# Swapping antibody residues against a thioredoxin

The target is thiol reductase thioredoxin from Gracilibacillus.

Target sequence: MKLMLLKTKACPKCEVVYRFLSQMDVPFQVIDLVDQQEMAESYKVMSVPTTILLDNLNRELNRCIGVNPMELEEMVHIMKKGEESHV

Starting antibody Fv, with heavy (HC) and light (LC) chains each numbered sequentially: VH: EVQLVESGGSVVQPGRALRLSCAASGIASKYKQEYWVRQAPGKGLEWLGVIGRRSGLRYYADSVKGRFTISRDNSKNTLYLQMNSLRIEDTAVYYCAKTEPHKNDDNNGMNVWGQGTTVTVSS VL: QSVLTQPRSVSGSPGQSVTISCTGTSSDLRYWIPGSWYQQHPGKAPKFMIYDVNKRPSGVPDRFSGSKSGNTASLIISGLQAEDEADYYCSSYDPNGRYVFGGGTQLTVL

Folding the sequences together gives this model.
Amino acid sequence: MKLMLLKTKACPKCEVVYRFLSQMDVPFQVIDLVDQQEMAESYKVMSVPTTILLDNLNRELNRCIGVNPMELEEMVHIMKKGEESHV
Amino acid sequence: EVQLVESGGSVVQPGRALRLSCAASGIASKYKQEYWVRQAPGKGLEWLGVIGRRSGLRYYADSVKGRFTISRDNSKNTLYLQMNSLRIEDTAVYYCAKTEPHKNDDNNGMNVWGQGTTVTVSS
Amino acid sequence: QSVLTQPRSVSGSPGQSVTISCTGTSSDLRYWIPGSWYQQHPGKAPKFMIYDVNKRPSGVPDRFSGSKSGNTASLIISGLQAEDEADYYCSSYDPNGRYVFGGGTQLTVL
């Protein structure tokens, strides 16, 4: 699974989400929408910050729009559970 | 219109258990989190805990951790609060609440509330 | 005690403006996330009034507004009306995802 934070520079809410995810001991990718403008269209992102959880086939499992700590924790939980082996 | 209705509040003795229900009417498929909040007589609001819609993760305030359990029955669209080992200090009005998202908005507050159910713990 | 401090009471006259403050009281709140404001009339459930510092839910009059400076959020009520007499609670999430309410402020309209 892959966790992505879509943000811009000079975005106070983006910094809050960045700090929150950094505390959770999971890898996540930062996408600056100024640098990678096509990503907003590709993932239909209408506002920043937006955090997206993708499966191994790059299909969206979940997204969090803005600052929602419980929703961010849920996404991380799903990511950690998806890394557990299953038969 | 979404409406939340709590039930199960009563007068009980210390040490007893009680289960509260929160039934949702209307369409609640968009909600992110569900909460329990209480208010002791003449006091402020106290957050008790949360359950996540997708993961079923549950977090509790330290004041009730180990005694209270939040659960959900999706087939009945009902949220529960199981309260064990009740104390006089648990006397309050108990509310359920939800965070329902706006479309492109970062709403993280409790924008839907029930009307409350009263629990009185006394000898 | 709450980590969000509000004045116990404020008062104002009809037509005037009042401000209710909400201040983080701990250095651990340096990650404080601006939250919401709730209005509560006696015997009623809380009503969602302001979110994300300064945004109004649908149906909330525009005389209610919010702001933030440093660790202090403010609810501003202009054109004060008798029905605004209620208790007001601020709220926030901390960096660990715990929800917290301020202690509440009783607004009296004289």

The structures and effects described here come from a structural model and, though plausible, have not been checked by experiment.

## 1. What does LC Y93F + LC N96S + LC G97N do?

Predicted affinity is about the same, so the starting design stays. In CDR-L3, LC F93 rests against the target's P69 just as the tyrosine did. LC N96 and LC G97 only graze the target, and their replacements make no lasting contact, so little is given up or gained.

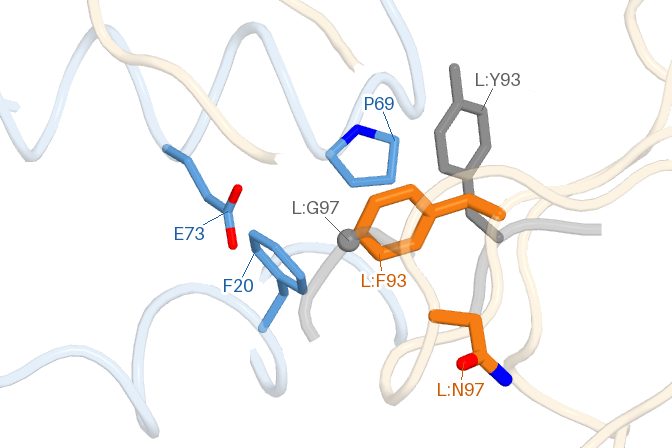
LC Y93F and LC G97N are shown near the target's F20, P69 and E73, with old side chains gray, new ones orange and target residues blue. In every panel, a dashed line is a polar contact in that particular model; the text counts only contacts that most of the models share.

## 2. How does HC G52S + LC Y31R fare?

It is predicted to bind worse than the starting design. HC G52, in CDR-H2, lies just beside the target's E74, and LC Y31, in CDR-L1, leans on the target's R19. The model cannot place this candidate reliably, so crowding at HC 52 or repulsion between the arginines is only conjecture.

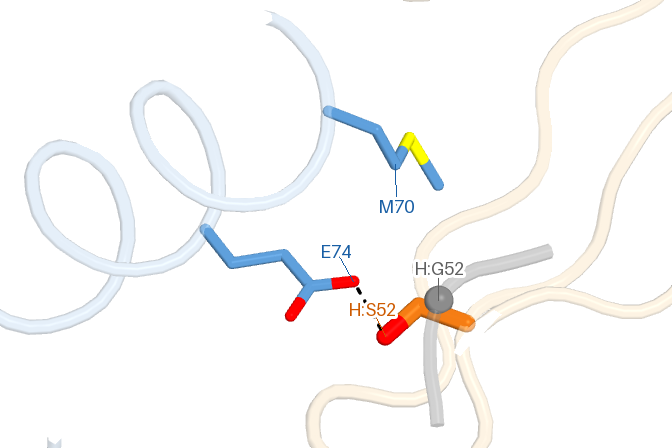
HC G52S is shown with the target's M70 and E74.

## 3. What follows from HC R54L + HC D105K + LC G97N?

The modelled interface improves greatly, making this the best design so far. In CDR-H2, HC R54 reaches only the target's N62. Leucine also nestles against the target's E74, M75 and I78, and its backbone hydrogen-bonds to E74. Neither HC K105 nor LC N97 holds a steady contact, although LC Y93 and LC R98 now engage the target's E73. Covering a partly nonpolar helix surface with leucine is the likeliest cause, but no candidate isolates it.

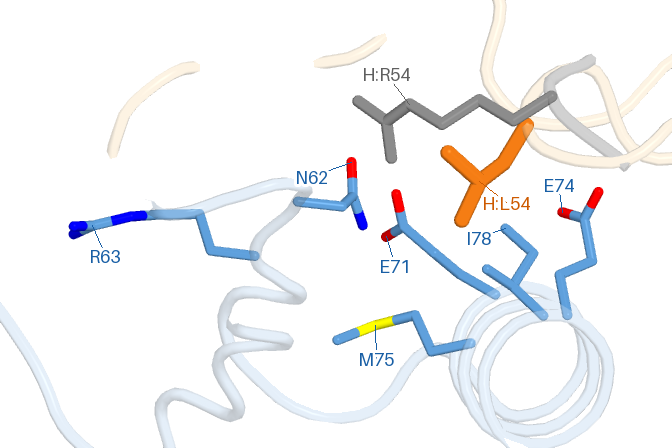
HC R54L is shown with the target's N62, R63, E71, E74, M75 and I78.

## 4. Does HC L54I + HC S55M + LC Y93N help?

The candidate is far less likely to bind, by the model, than the best design so far. HC I54 misses the target's M75 and I78, suggesting that shape matters as well as hydrophobicity. HC M55 gives up serine's side-chain hydrogen bond to the target's E74 and its contact with I78. LC N93 merely brushes the target's P69, where tyrosine covered F20 and P69 and bonded to E73.

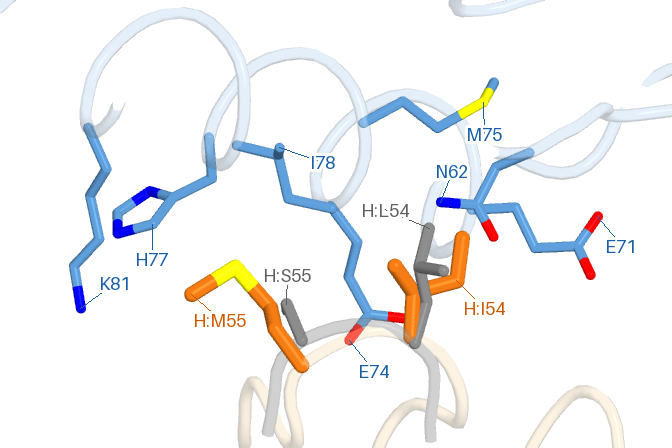
HC L54I and HC S55M are shown with the target's N62, E71, E74, M75, H77, I78 and K81.

## 5. What about HC S55Y + HC Y59F?

Predicted affinity hardly moves, and the swaps are not kept. HC Y55 trades serine's side-chain bond to the target's E74 for one to N62. HC F59 still lies against the target's M70 and E73 but has no hydroxyl to bond with E73. Gains and losses may cancel, or the ring may be what counts at HC 59.

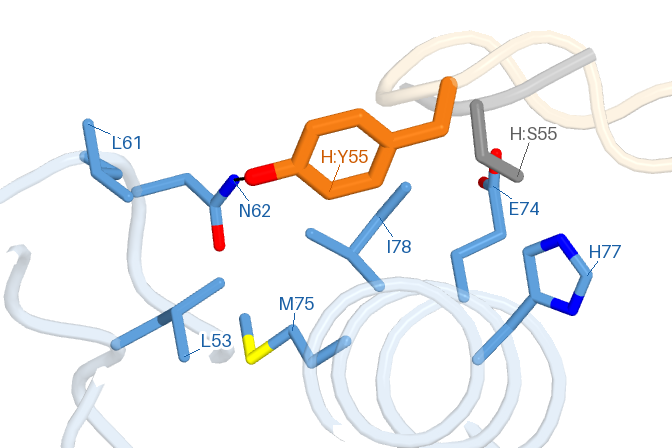
HC S55Y is shown with the target's L53, L61, N62, E74, M75, H77 and I78.

## 6. How does HC S55V + LC P95L compare?

It is superior by the score and becomes the best design so far. HC V55 lacks serine's hydroxyl but keeps the backbone bond to the target's E74, and adds H77 to its contacts with E74 and I78. In CDR-L3, LC P95 only skims the target's F20, whereas leucine settles against V16, F20 and P69. Both swaps put nonpolar side chains on helix surfaces, and either could account for the gain.

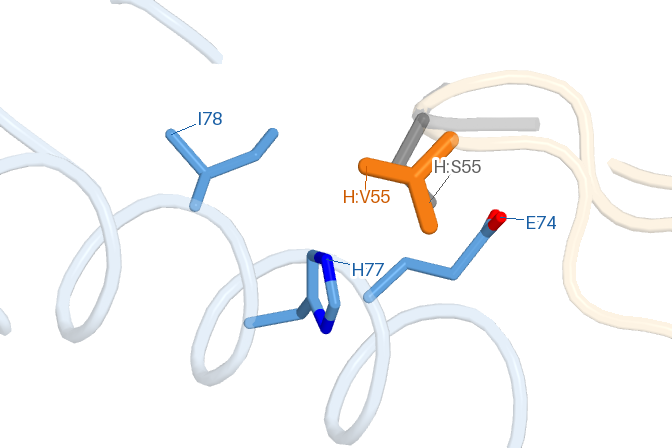
HC S55V is shown with the target's E74, H77 and I78.

## 7. What does HC G52S + LC Y93I change?

The modelled interface deteriorates sharply. HC S52 gains contact with the target's M70 and a hydrogen bond to E74, but HC R53 loses its backbone bond to E74 and HC L54 leaves I78. Serine may be disturbing the loop. LC I93 stays on the target's P69 but cannot make tyrosine's hydrogen bond to the V67 backbone.

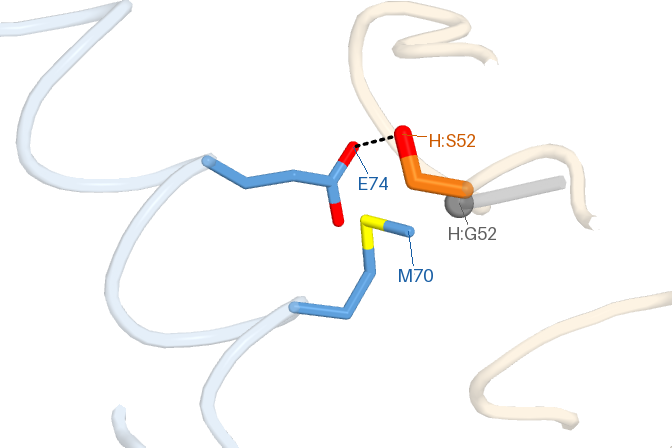
HC G52S is shown beside the target's M70 and E74.

## 8. Where does HC L54N + HC L57Y + HC Y59S lead?

Predicted affinity is much lower, and the antibody shifts on the target. Polar HC N54 keeps only the backbone bond to the target's E74, abandoning leucine's fit against N62, E74 and I78. HC S59 is too short to reach the target's M70 and E73. HC Y57 adds a hydrogen bond to the target's E73, which apparently cannot offset these losses.

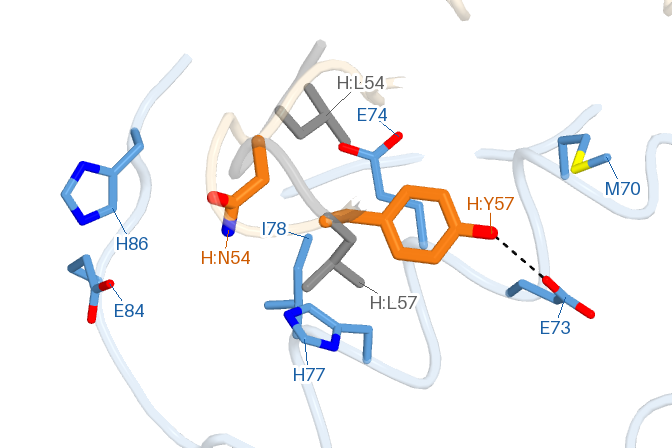
HC L57Y and HC L54N are shown, with the old binder laid onto the new pose, near the target's M70, E73, E74, H77, I78, E84 and H86.

## 9. What happens with HC G52I + HC R53S?

This candidate is far inferior by the score. The model finds no dependable placement, so new contacts cannot explain the result. In the best design so far, HC G52 sits close to the target's M70 and E74, and the HC R53 backbone bonds to E74. Isoleucine may not fit where glycine does.

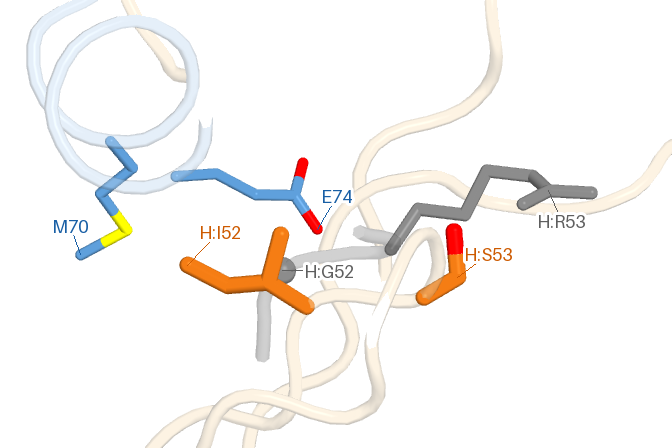
HC G52I and HC R53S are shown with the target's M70 and E74.

## 10. How does HC D106E + HC N108S + LC I33T turn out?

It is predicted to bind worse. In CDR-H3, HC E106 preserves aspartate's salt bridge to the target's K13, but the shorter HC S108 loses asparagine's hydrogen bonds to N68 and the V67 backbone. In CDR-L1, LC T33 drops isoleucine's contact with the target's V67. A looser hold on this target loop is the probable cost.

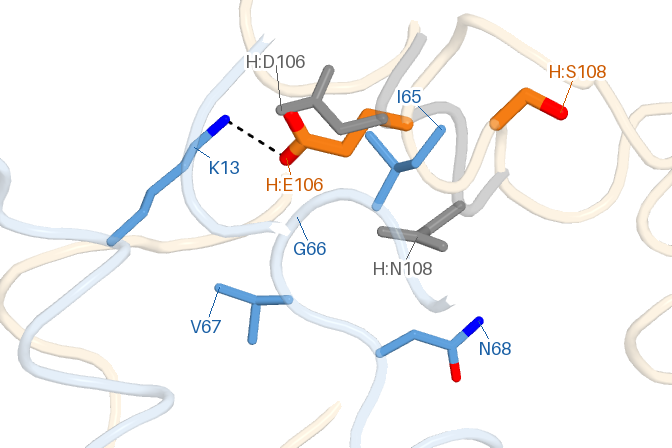
HC D106E and HC N108S are shown with the target's K13, I65, G66, V67 and N68.

## 11. What is the effect of HC L54R + LC D52E + LC N97F?

Predicted affinity is far lower. Restoring arginine at HC 54 loses the target's I78, consistent with a nonpolar preference there. LC E52, in CDR-L2, keeps the salt bridge to the target's K13. In the best design so far, LC N97 hydrogen-bonds to the target's E73 and M70 backbone; phenylalanine covers more surface but makes neither bond.

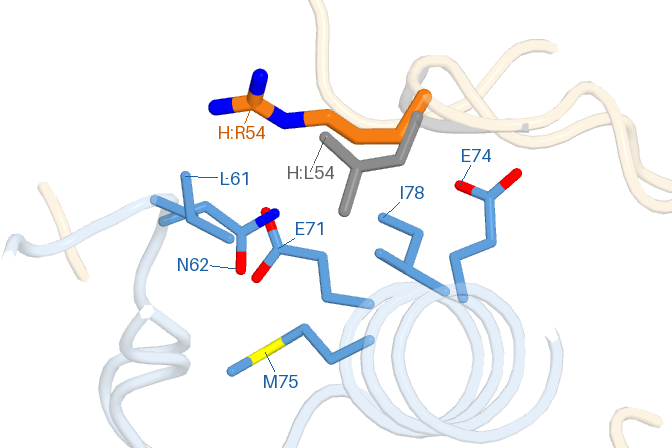
HC L54R is shown with the target's L61, N62, E71, E74, M75 and I78.

## 12. Does HC Y59W + LC L95M + LC N97Y pay off?

The model rates it less likely to bind. HC W59 stays against the target's M70 and E73 but loses the hydrogen bond to E73. Flexible LC M95 does not hold leucine's place on the target's V16, F20 and P69. LC Y97 touches the target's F20 and P69 but forfeits asparagine's hydrogen bonds. Any of these losses could contribute.

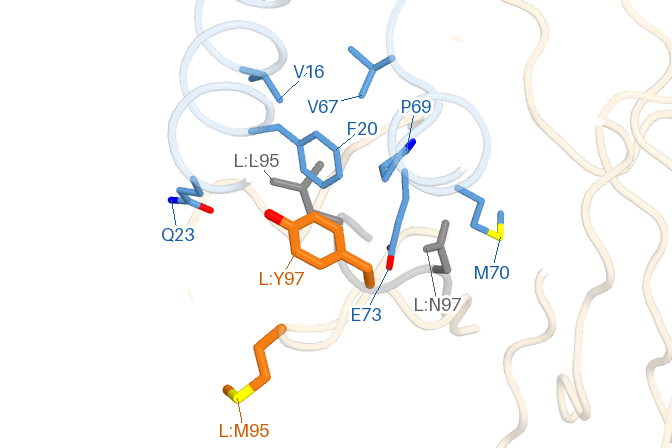
LC N97Y and LC L95M are shown with the target's V16, F20, Q23, V67, P69, M70 and E73.

## 13. What comes of HC R53K + HC L54F + LC Y31A?

The modelled interface deteriorates. HC F54 keeps leucine's contacts and extends to the target's L53, L61 and M75, while HC K53 loses the backbone bond to E74. LC 31 has no steady contact before or after. Farther off, HC K32 loses its bonds to the target's R63 and E71, and HC N104 leaves M46, so the larger ring may be fitting at other residues' expense.

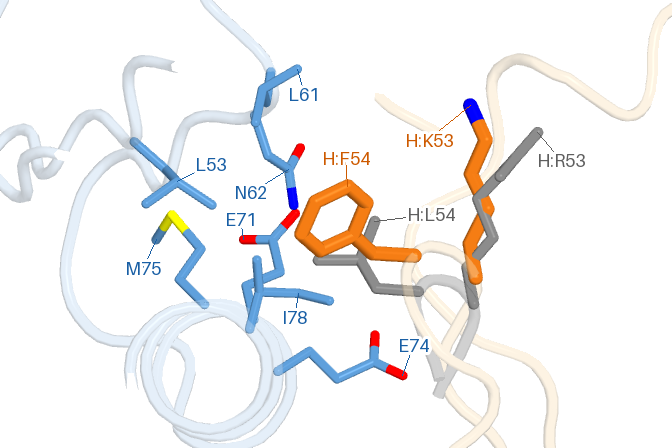
HC L54F and HC R53K are shown with the target's L53, L61, N62, E71, E74, M75 and I78.

## 14. How does HC G52S + HC N104I + LC Y93S perform?

It is predicted to bind much worse. HC S52 again bonds to the target's E74, while the backbones of HC R53 and HC G56 let go of it. In CDR-H3, HC I104 loses asparagine's contact with the target's M46. Small LC S93 reaches neither the target's V67 nor P69, which points to a need for the ring.

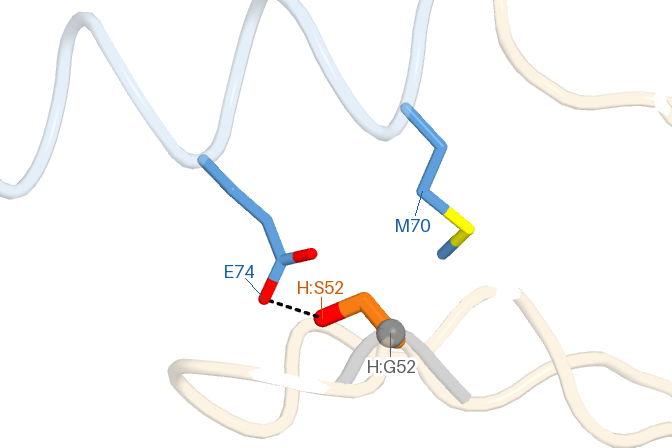
HC G52S is shown next to the target's M70 and E74.

## 15. What results from HC R53E + HC L57N?

The candidate is far inferior by the score. HC E53 loses the backbone bond to the target's E74 and brings negative charge toward an acidic helix, where repulsion is plausible. HC N57 keeps its backbone bond to the target's E74 but lacks leucine's contact with E73.

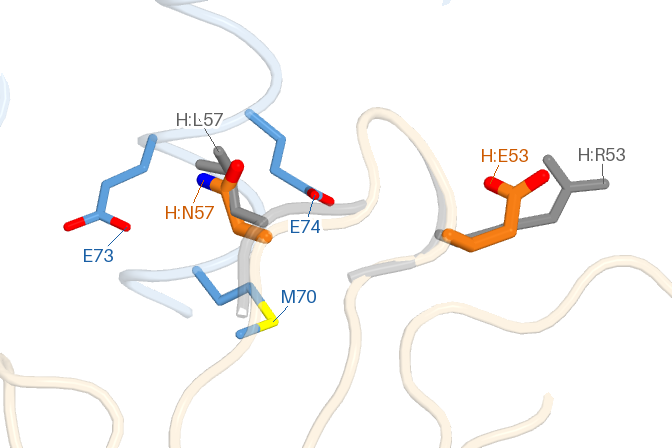
HC L57N and HC R53E are shown with the target's M70, E73 and E74.

## 16. What does HC E100L + HC P101K bring?

Predicted affinity is higher, and both swaps are kept. Neither original CDR-H3 residue has a steady contact, nor does HC L100. HC K101 forms a salt bridge with the target's E71 and hydrogen-bonds to N62 and the R63 backbone, taking over E71 and R63 from HC K32. The lysine may be better placed, and removing a glutamate near an acidic surface may also help.

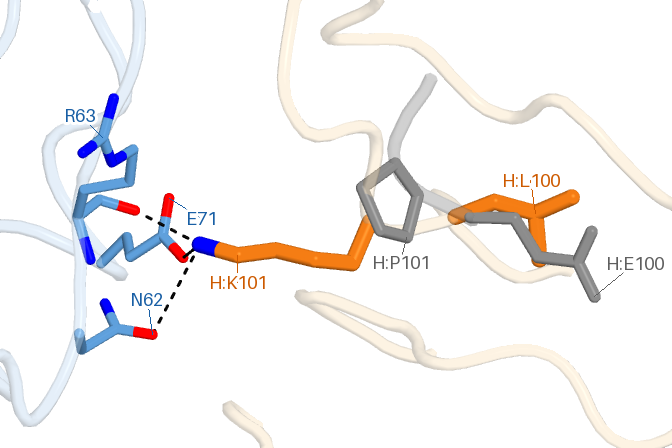
HC P101K and HC E100L are shown with the target's N62, R63 and E71.

## The best design and what the predictions favor

Candidate 16 is the best overall, with a confidently modelled interface and far higher predicted affinity than the start. It carries HC R54L + HC S55V + HC E100L + HC P101K + HC D105K + LC P95L + LC G97N.

Final sequence: VH: EVQLVESGGSVVQPGRALRLSCAASGIASKYKQEYWVRQAPGKGLEWLGVIGRLVGLRYYADSVKGRFTISRDNSKNTLYLQMNSLRIEDTAVYYCAKTLKHKNKDNNGMNVWGQGTTVTVSS VL: QSVLTQPRSVSGSPGQSVTISCTGTSSDLRYWIPGSWYQQHPGKAPKFMIYDVNKRPSGVPDRFSGSKSGNTASLIISGLQAEDEADYYCSSYDLNNRYVFGGGTQLTVL

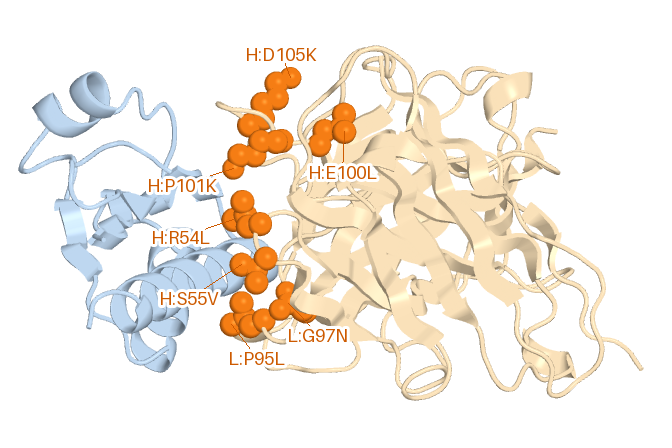
The whole final complex is shown with the target pale blue, the binder pale orange and side chains that differ from the start as orange spheres.

Because the swaps come in groups, each position's preference is an inference. The predictions favor moderately sized nonpolar side chains on the target's helices: leucine at HC 54 and valine at HC 55 around I78, leucine at HC 57 beside E73, and leucine at LC 95 against V16 and F20. They also favor rings at HC 59 and LC 93, over the target's M70 and P69.

The target's E74 anchors the CDR-H2 backbone, an arrangement that seems best served by glycine at HC 52 and arginine at HC 53. The other favored polar partners are lysine at HC 101 for the target's E71, asparagine at LC 97 for its E73, asparagine at HC 108 for its V67 backbone and N68, and acidic residues at HC 106 and LC 52 for its K13.

The predictions discourage any side chain at HC 52, an acid at HC 53, polar or charged residues at HC 54, loss of the rings at HC 59 or LC 93, and aromatics that displace the hydrogen bonds at LC 97.